Scientist: The target is a nuclear transport factor 2 family protein from Sphingosinicella, possibly a single domain of it. The site spans a helix and neighboring strands and loops, and the binder is a nanobody, numbered sequentially along its chain.

Target: MSDERDDLQAVERAFWFGDAEHYRACLTPGCLMVFPGMGIVGRKQLIAGIEAGPRWSAVSFQDWRRDDPQEGVAIVAYRATATRAGMDAPYRALCGSVHVRDGGRWRLAFHQQSIEG

Starting nanobody: QVQLVETGGGLVQAGGSLRLSCAASGSTSSIDYMGWFRQAPGKEREFVATIFFSDGATYYADSVKGRFTISRDNGKNMVYLQMHSLKPEDTAIYYCAAGLKRPYSPIVLFDYWGQGTQVTVSS

Folding the sequences together gives this model.
Amino acid sequence: MSDERDDLQAVERAFWFGDAEHYRACLTPGCLMVFPGMGIVGRKQLIAGIEAGPRWSAVSFQDWRRDDPQEGVAIVAYRATATRAGMDAPYRALCGSVHVRDGGRWRLAFHQQSIEG
Amino acid sequence: QVQLVETGGGLVQAGGSLRLSCAASGSTSSIDYMGWFRQAPGKEREFVATIFFSDGATYYADSVKGRFTISRDNGKNMVYLQMHSLKPEDTAIYYCAAGLKRPYSPIVLFDYWGQGTQVTVSS
């Protein structure tokens, strides 16, 4: 609780590794995500997609940046390198997220990935 | 263009078994995975099972694990859902769905959907 900076990297990793139960508990009701080649994905489609396939088995974050424009709102940006079963080469993306504080916990409100060009 | 047609729905008693089939036709060479979803009256459509064509990997919703098995005909675009130990809460319209191969796919999305087949489990 006292070190929220470290908590947000852990919070972010939990979405890369998390199952559908985690997403149901920790997304805001109106969460939106944007993925390369897949467009804008709402909460219901996102949770179904998490259930329907493999989760990331490893992820590392580089160039982590955080700005809290107001109390209870955190913007994070980072470079991700991720792998999962069946991949020979890692997936690399530039990412941004918006987290909001709700009832003493962070919830993910927005997330976007852009393929490293 | 992909068309999906489900068959095998019907009425079955609790504890019984049923097998659903889904035939894919049209431009099927780009399909990478197929799956099943279901929608009960007044509820939202929910995930049931997926099978990936590349490696045969399968994924199931927690509510059906150990009771349902998704499988695929080798060399055909036919996918099956074998359902055992059926419960009244499995009553729903079951939809077949298919996802296309993409260069990158950070999440699983389904591009094509069938019209559905009714499964009714009587108590």

How do they meet?

Colleague: All the structures and binding effects here are computed, and none has been tested experimentally. The nanobody's CDR2 lies against target Ala52, Gly53 and Pro54, while CDR3 reaches a hydrophobic patch around target Phe35 and Met38. In the framework, Phe47 rests on target Glu51 and Ala52, and Glu44 forms a salt bridge with target Lys44. Each round is compared with the baseline, the best design so far.

Scientist: What does F52W/V108L do?

Colleague: It brings a large predicted loss. Binder Phe52 lies on target Gly53 and Pro54, whereas tryptophan only grazes Ala52. In CDR3, Leu108 adds contact with target Gly53, but the Glu44 salt bridge disappears. The bulkier ring may fit poorly, though either swap could be responsible.

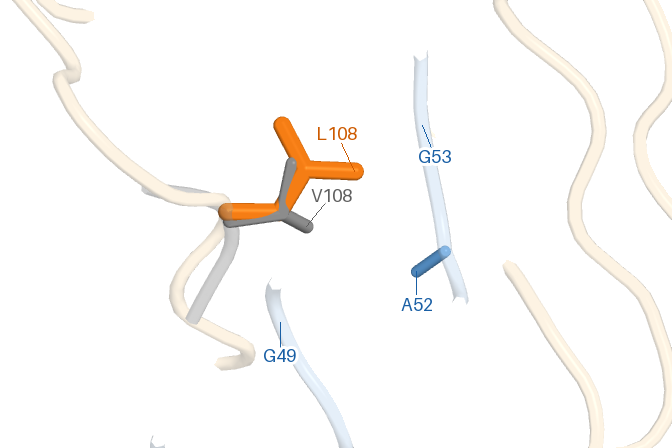
V108L beside target Gly49, Ala52 and Gly53, with the old side chain gray, the new one orange and target residues blue. Here and below, any dashes link polar atoms that lie close in one sampled model; the text follows the consensus of the predictions, so the two can differ.

Scientist: And T50Y/F52L, both in CDR2?

Colleague: The pair is computed to be strongly unfavorable, and no reliable pose emerges. Binder Thr50 normally hydrogen-bonds to the backbone of target Ala52. Tyrosine may be too large for that close approach, while leucine removes the flat ring at 52.

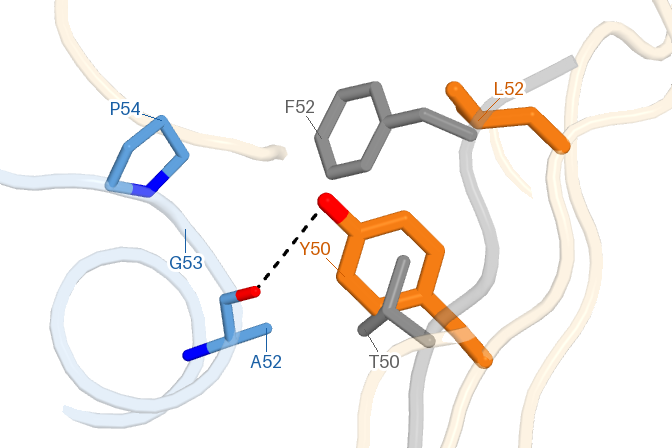
T50Y/F52L near target Ala52, Gly53 and Pro54.

Scientist: What about F52Q alone?

Colleague: That gives a predicted loss. Glutamine finds no stable contact in place of the packing on target Gly53 and Pro54. Glycine exposes the backbone and proline offers a nonpolar ring, a surface that probably suits phenylalanine better than a flexible amide.

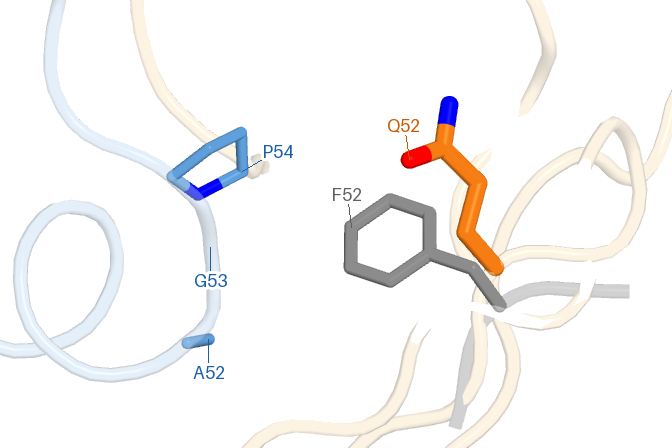
F52Q near target Ala52, Gly53 and Pro54.

Scientist: How does Y59A/V108I fare?

Colleague: It is computed to be unfavorable. Binder Tyr59, in CDR2, covers target Ala52 through Pro54, but alanine hardly reaches Ala52. Ile108 retains only target Gly49, and both the Thr50 hydrogen bond and the Glu44 salt bridge vanish. New contacts from binder Arg102 and Phe47 apparently cannot compensate.

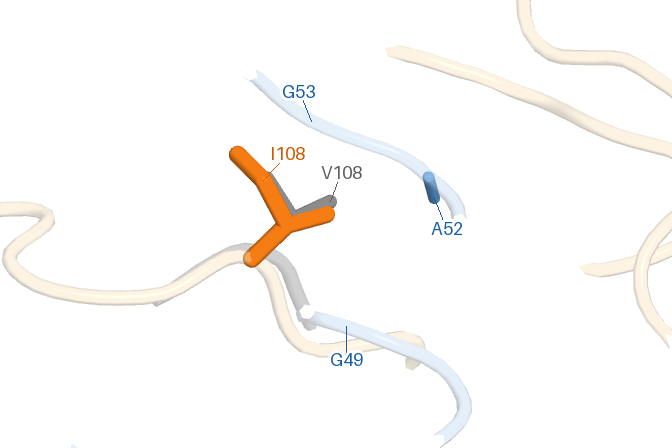
V108I beside target Gly49, Ala52 and Gly53.

Scientist: What happens with R102A, in CDR3?

Colleague: Another predicted loss. The arginine only brushes target Gly37, and alanine makes no lasting contact. Binder Pro106 also leaves target Tyr91, while Val108 gains a backbone hydrogen bond to Gly49. These small shifts do not clearly explain the result.

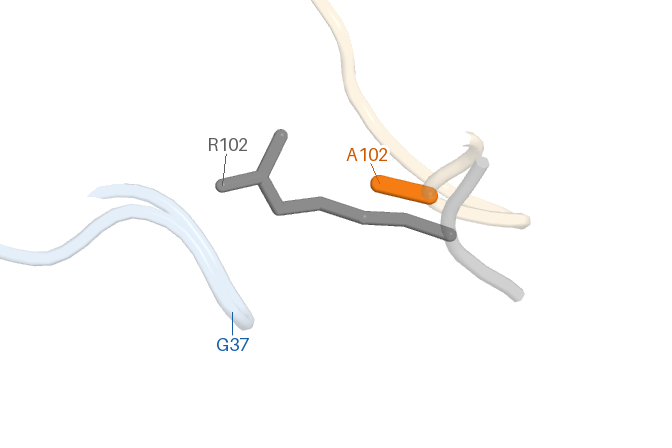
R102A near target Gly37.

Scientist: Farther along that loop, what about Y104S/P106K?

Colleague: The predicted loss is large. Binder residue 104 trades packing on target Ile115 for packing and a backbone hydrogen bond at Tyr91. Lys106 touches target Trp56 but gives up the proline's contacts with Phe35, Pro36 and Tyr91. Its positive charge may also sit badly near target Arg55, though the swaps are not separated.

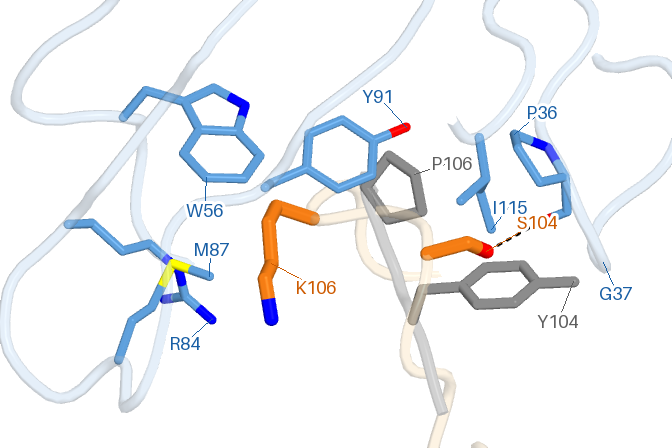
Y104S/P106K among target Pro36, Trp56, Arg84, Tyr91 and Ile115.

Scientist: Back in CDR2, what does T50K do?

Colleague: By itself it is computed to be highly unfavorable. The threonine's hydrogen bond to target Ala52 is removed, and the complex has no dependable pose. As with tyrosine, a long side chain probably cannot fit so close to the target backbone.

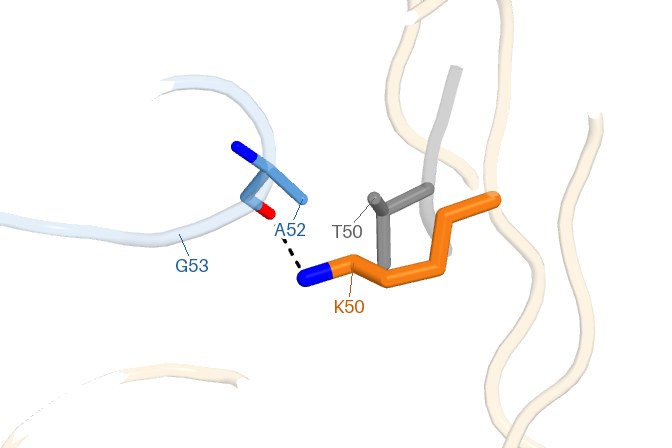
T50K near target Ala52 and Gly53.

Scientist: And S105M, in CDR3?

Colleague: That is a predicted gain, so Met105 enters the baseline. Serine and methionine both hydrogen-bond through their backbone to target Arg84. Methionine offers more nonpolar surface, but no new contact appears to account for the improvement.

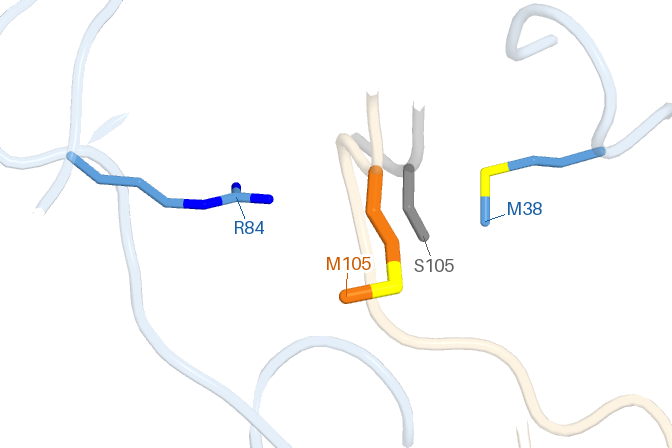
S105M near target Met38 and Arg84.

Scientist: With Met105 in place, how does L109Y compare?

Colleague: It is computed to be about neutral, and leucine stays. Binder Leu109 now contacts target Met38 and Gln45, while tyrosine keeps only Met38. Either side chain can apparently supply a nonpolar face for that methionine.

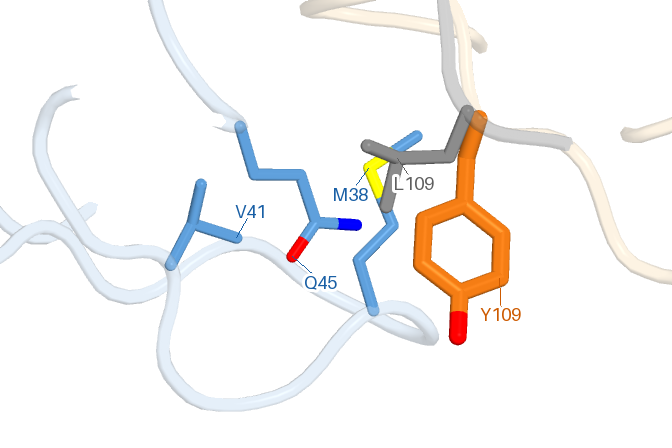
L109Y near target Met38, Val41 and Gln45.

Scientist: What about V108M/L109W?

Colleague: Together they produce a predicted loss. Met108 adds a backbone hydrogen bond to target Gly49 and packing on Gly53, and Trp109 retains Met38 and Gln45. Binder Pro106, however, loses target Tyr91. The extra bulk may displace the loop, so more contact need not mean a better fit.

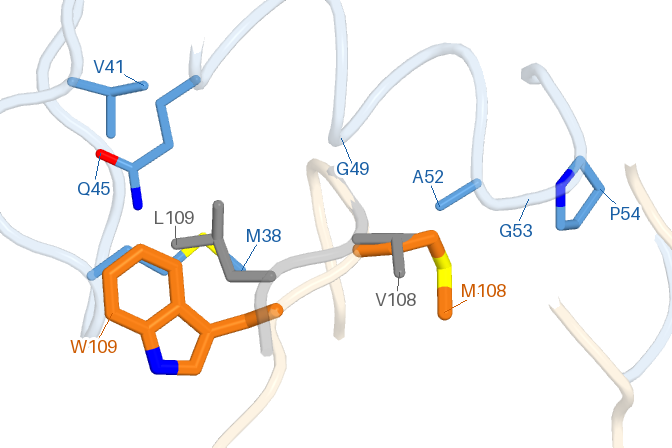
V108M/L109W near target Met38, Gln45, Gly49, Ala52 and Gly53.

Scientist: And F52L/F110L, one in CDR2 and one in CDR3?

Colleague: A large predicted loss follows. Leu52 fails to hold target Gly53 and Pro54, and Leu110 shifts from target Ala52 to Ala48. Binder Tyr59 loses Ala52 too, and the Glu44 salt bridge breaks. The two rings may help seat the nanobody, but their separate contributions are unresolved.

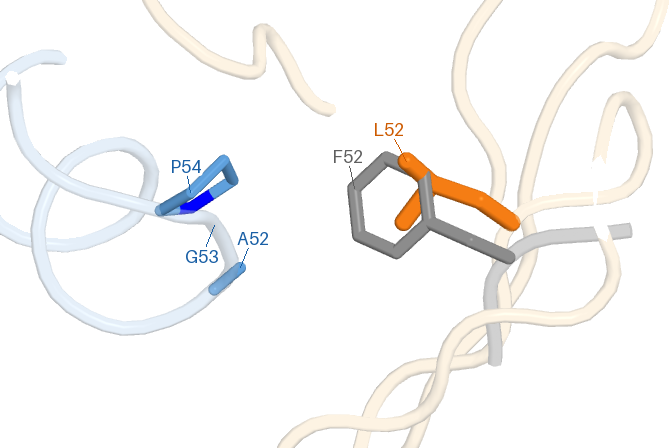
F52L near target Ala52, Gly53 and Pro54.

Scientist: What comes of P106D/V108T?

Colleague: This pair is computed to be favorable, and both swaps join the baseline. Where proline packed against a nonpolar patch, Asp106 keeps target Phe35, forms a salt bridge and backbone hydrogen bond with Arg55, and hydrogen-bonds to Trp56 and Gln113. Thr108 keeps target Ala52 and bonds backbone to backbone with Gly49. A carboxylate suits those positive and hydrogen-donating groups, making aspartate a plausible contributor, although it is never tried alone.

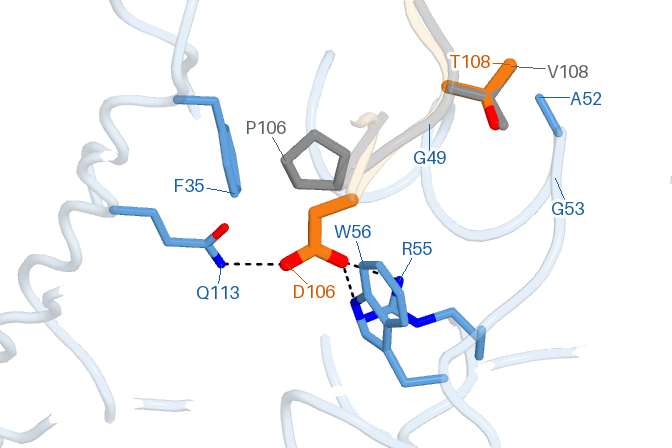
P106D/V108T among target Phe35, Gly49, Ala52, Arg55, Trp56 and Gln113.

Scientist: From there, what does Y104R/T108S do?

Colleague: It causes a large predicted loss, with no trustworthy pose. In the baseline, Tyr104 lies against target Tyr91 and Ile115, and Thr108 against Ala52. Putting a charge on that nonpolar surface could hurt, as could removing the threonine's methyl group.

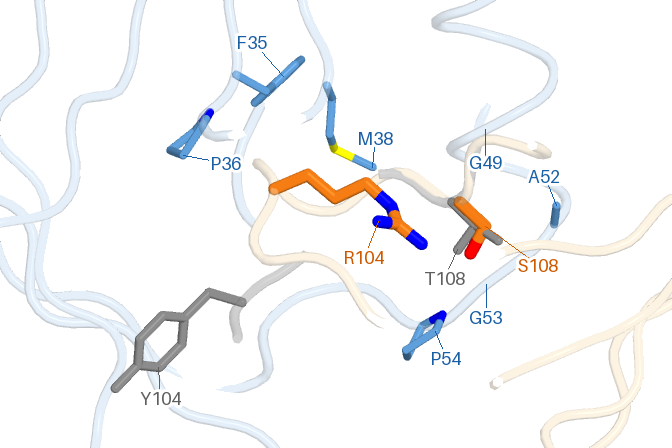
Y104R/T108S, laid onto the earlier design's pose, near target Phe35, Met38, Gly49 and Ala52.

Scientist: How about A57S, in CDR2?

Colleague: Essentially no change is predicted, so alanine remains. Neither residue touches the target consistently, which presumably leaves the added hydroxyl without a partner there.

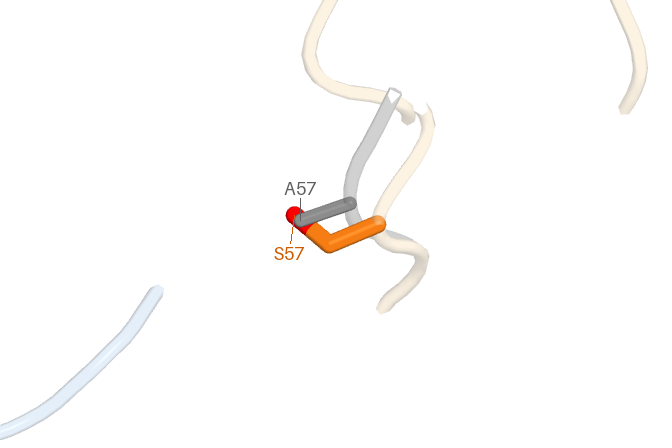
A57S, with no target residue close enough to be drawn.

Scientist: And T50N/R102G?

Colleague: They yield a predicted gain and are carried forward together. Asn50 preserves the hydrogen bond to the backbone of target Ala52 and packs against that residue. Gly102 gives up the contact that arginine makes with target Met38 in the baseline. Elsewhere, binder Tyr104 moves from target Tyr91 to Phe35, Met105 reaches Trp56, and Asp106 loses Phe35 and its backbone bond to Arg55.

Glycine may let the loop settle differently. Since alanine at 102 gave a predicted loss, simply removing arginine is an unlikely explanation, and neither swap can take sole credit.

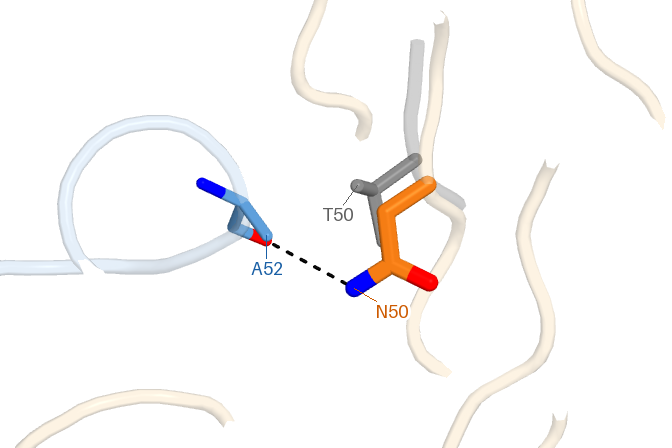
T50N beside target Ala52.

Scientist: What is the effect of Y104W/L109I?

Colleague: The combination is computed to be unfavorable. Trp104 rests on target Tyr91 instead of the tyrosine's partners, Phe35 and Met38. Ile109 holds Met38 but lets go of Gln45. Both remain hydrophobic, so shape may be the difficulty.

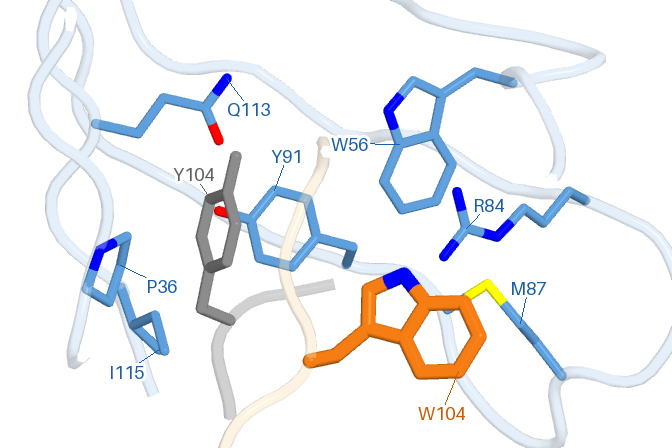
Y104W among target Pro36, Trp56, Met87, Tyr91 and Ile115.

Scientist: And T108V/L109M?

Colleague: The outcome is a predicted loss. Val108 keeps the backbone hydrogen bond to target Gly49 and adds packing there, while Met109 adds target Val41 to Met38 and Gln45. The contacts do not explain the decline, though they show that the Gly49 bond does not require threonine.

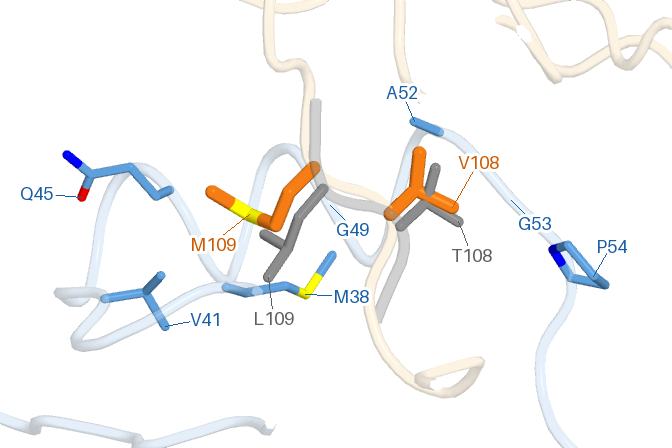
T108V/L109M near target Met38, Val41, Gln45, Gly49 and Ala52.

Scientist: Which design is best overall?

Colleague: The one carrying T50N/R102G/S105M/P106D/V108T. It shows a large predicted gain over the start, and its interface is modeled with confidence.

Final nanobody: QVQLVETGGGLVQAGGSLRLSCAASGSTSSIDYMGWFRQAPGKEREFVANIFFSDGATYYADSVKGRFTISRDNGKNMVYLQMHSLKPEDTAIYYCAAGLKGPYMDITLFDYWGQGTQVTVSS

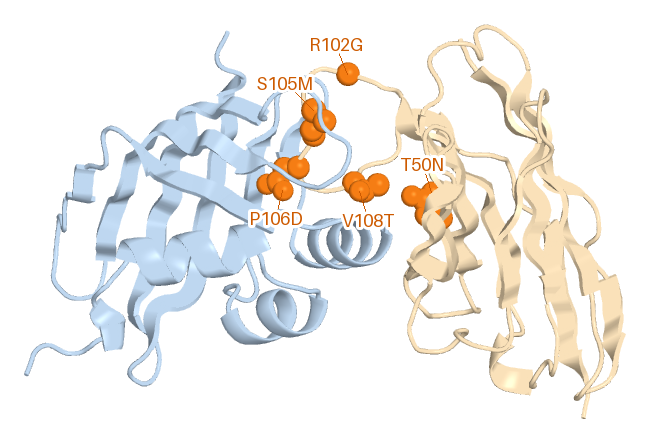
The final complex, with the target pale blue, the binder pale orange and side chains that differ from the start as orange spheres.

Scientist: So what does this target want from a binder?

Colleague: Around target Ala52 through Pro54, the predictions favor phenylalanine at binder position 52 and a compact hydrogen-bond donor, asparagine or threonine, at 50. Binder Phe47, Tyr59 and Phe110 complete the aromatic cover, with Glu44 pairing with target Lys44.

In CDR3, they favor Asp106 facing target Arg55, Trp56 and Gln113, alongside a small Thr108 against the helix. Nonpolar packing surrounds these: Tyr104 on target Phe35 and Met38, Met105 on Trp56, Met87 and Tyr91, Ile107 on Tyr23, Phe35, Gly49 and Ile50, and Leu109 on Met38 and Gln45. Glycine at 102 is supported only together with Asn50.

The predictions argue against long side chains at 50 and against replacing Phe52. Less firmly, because those swaps come in pairs, they disfavor stripping the rings from 59 or 110, replacing Tyr104, placing lysine at 106 or adding bulk at 108.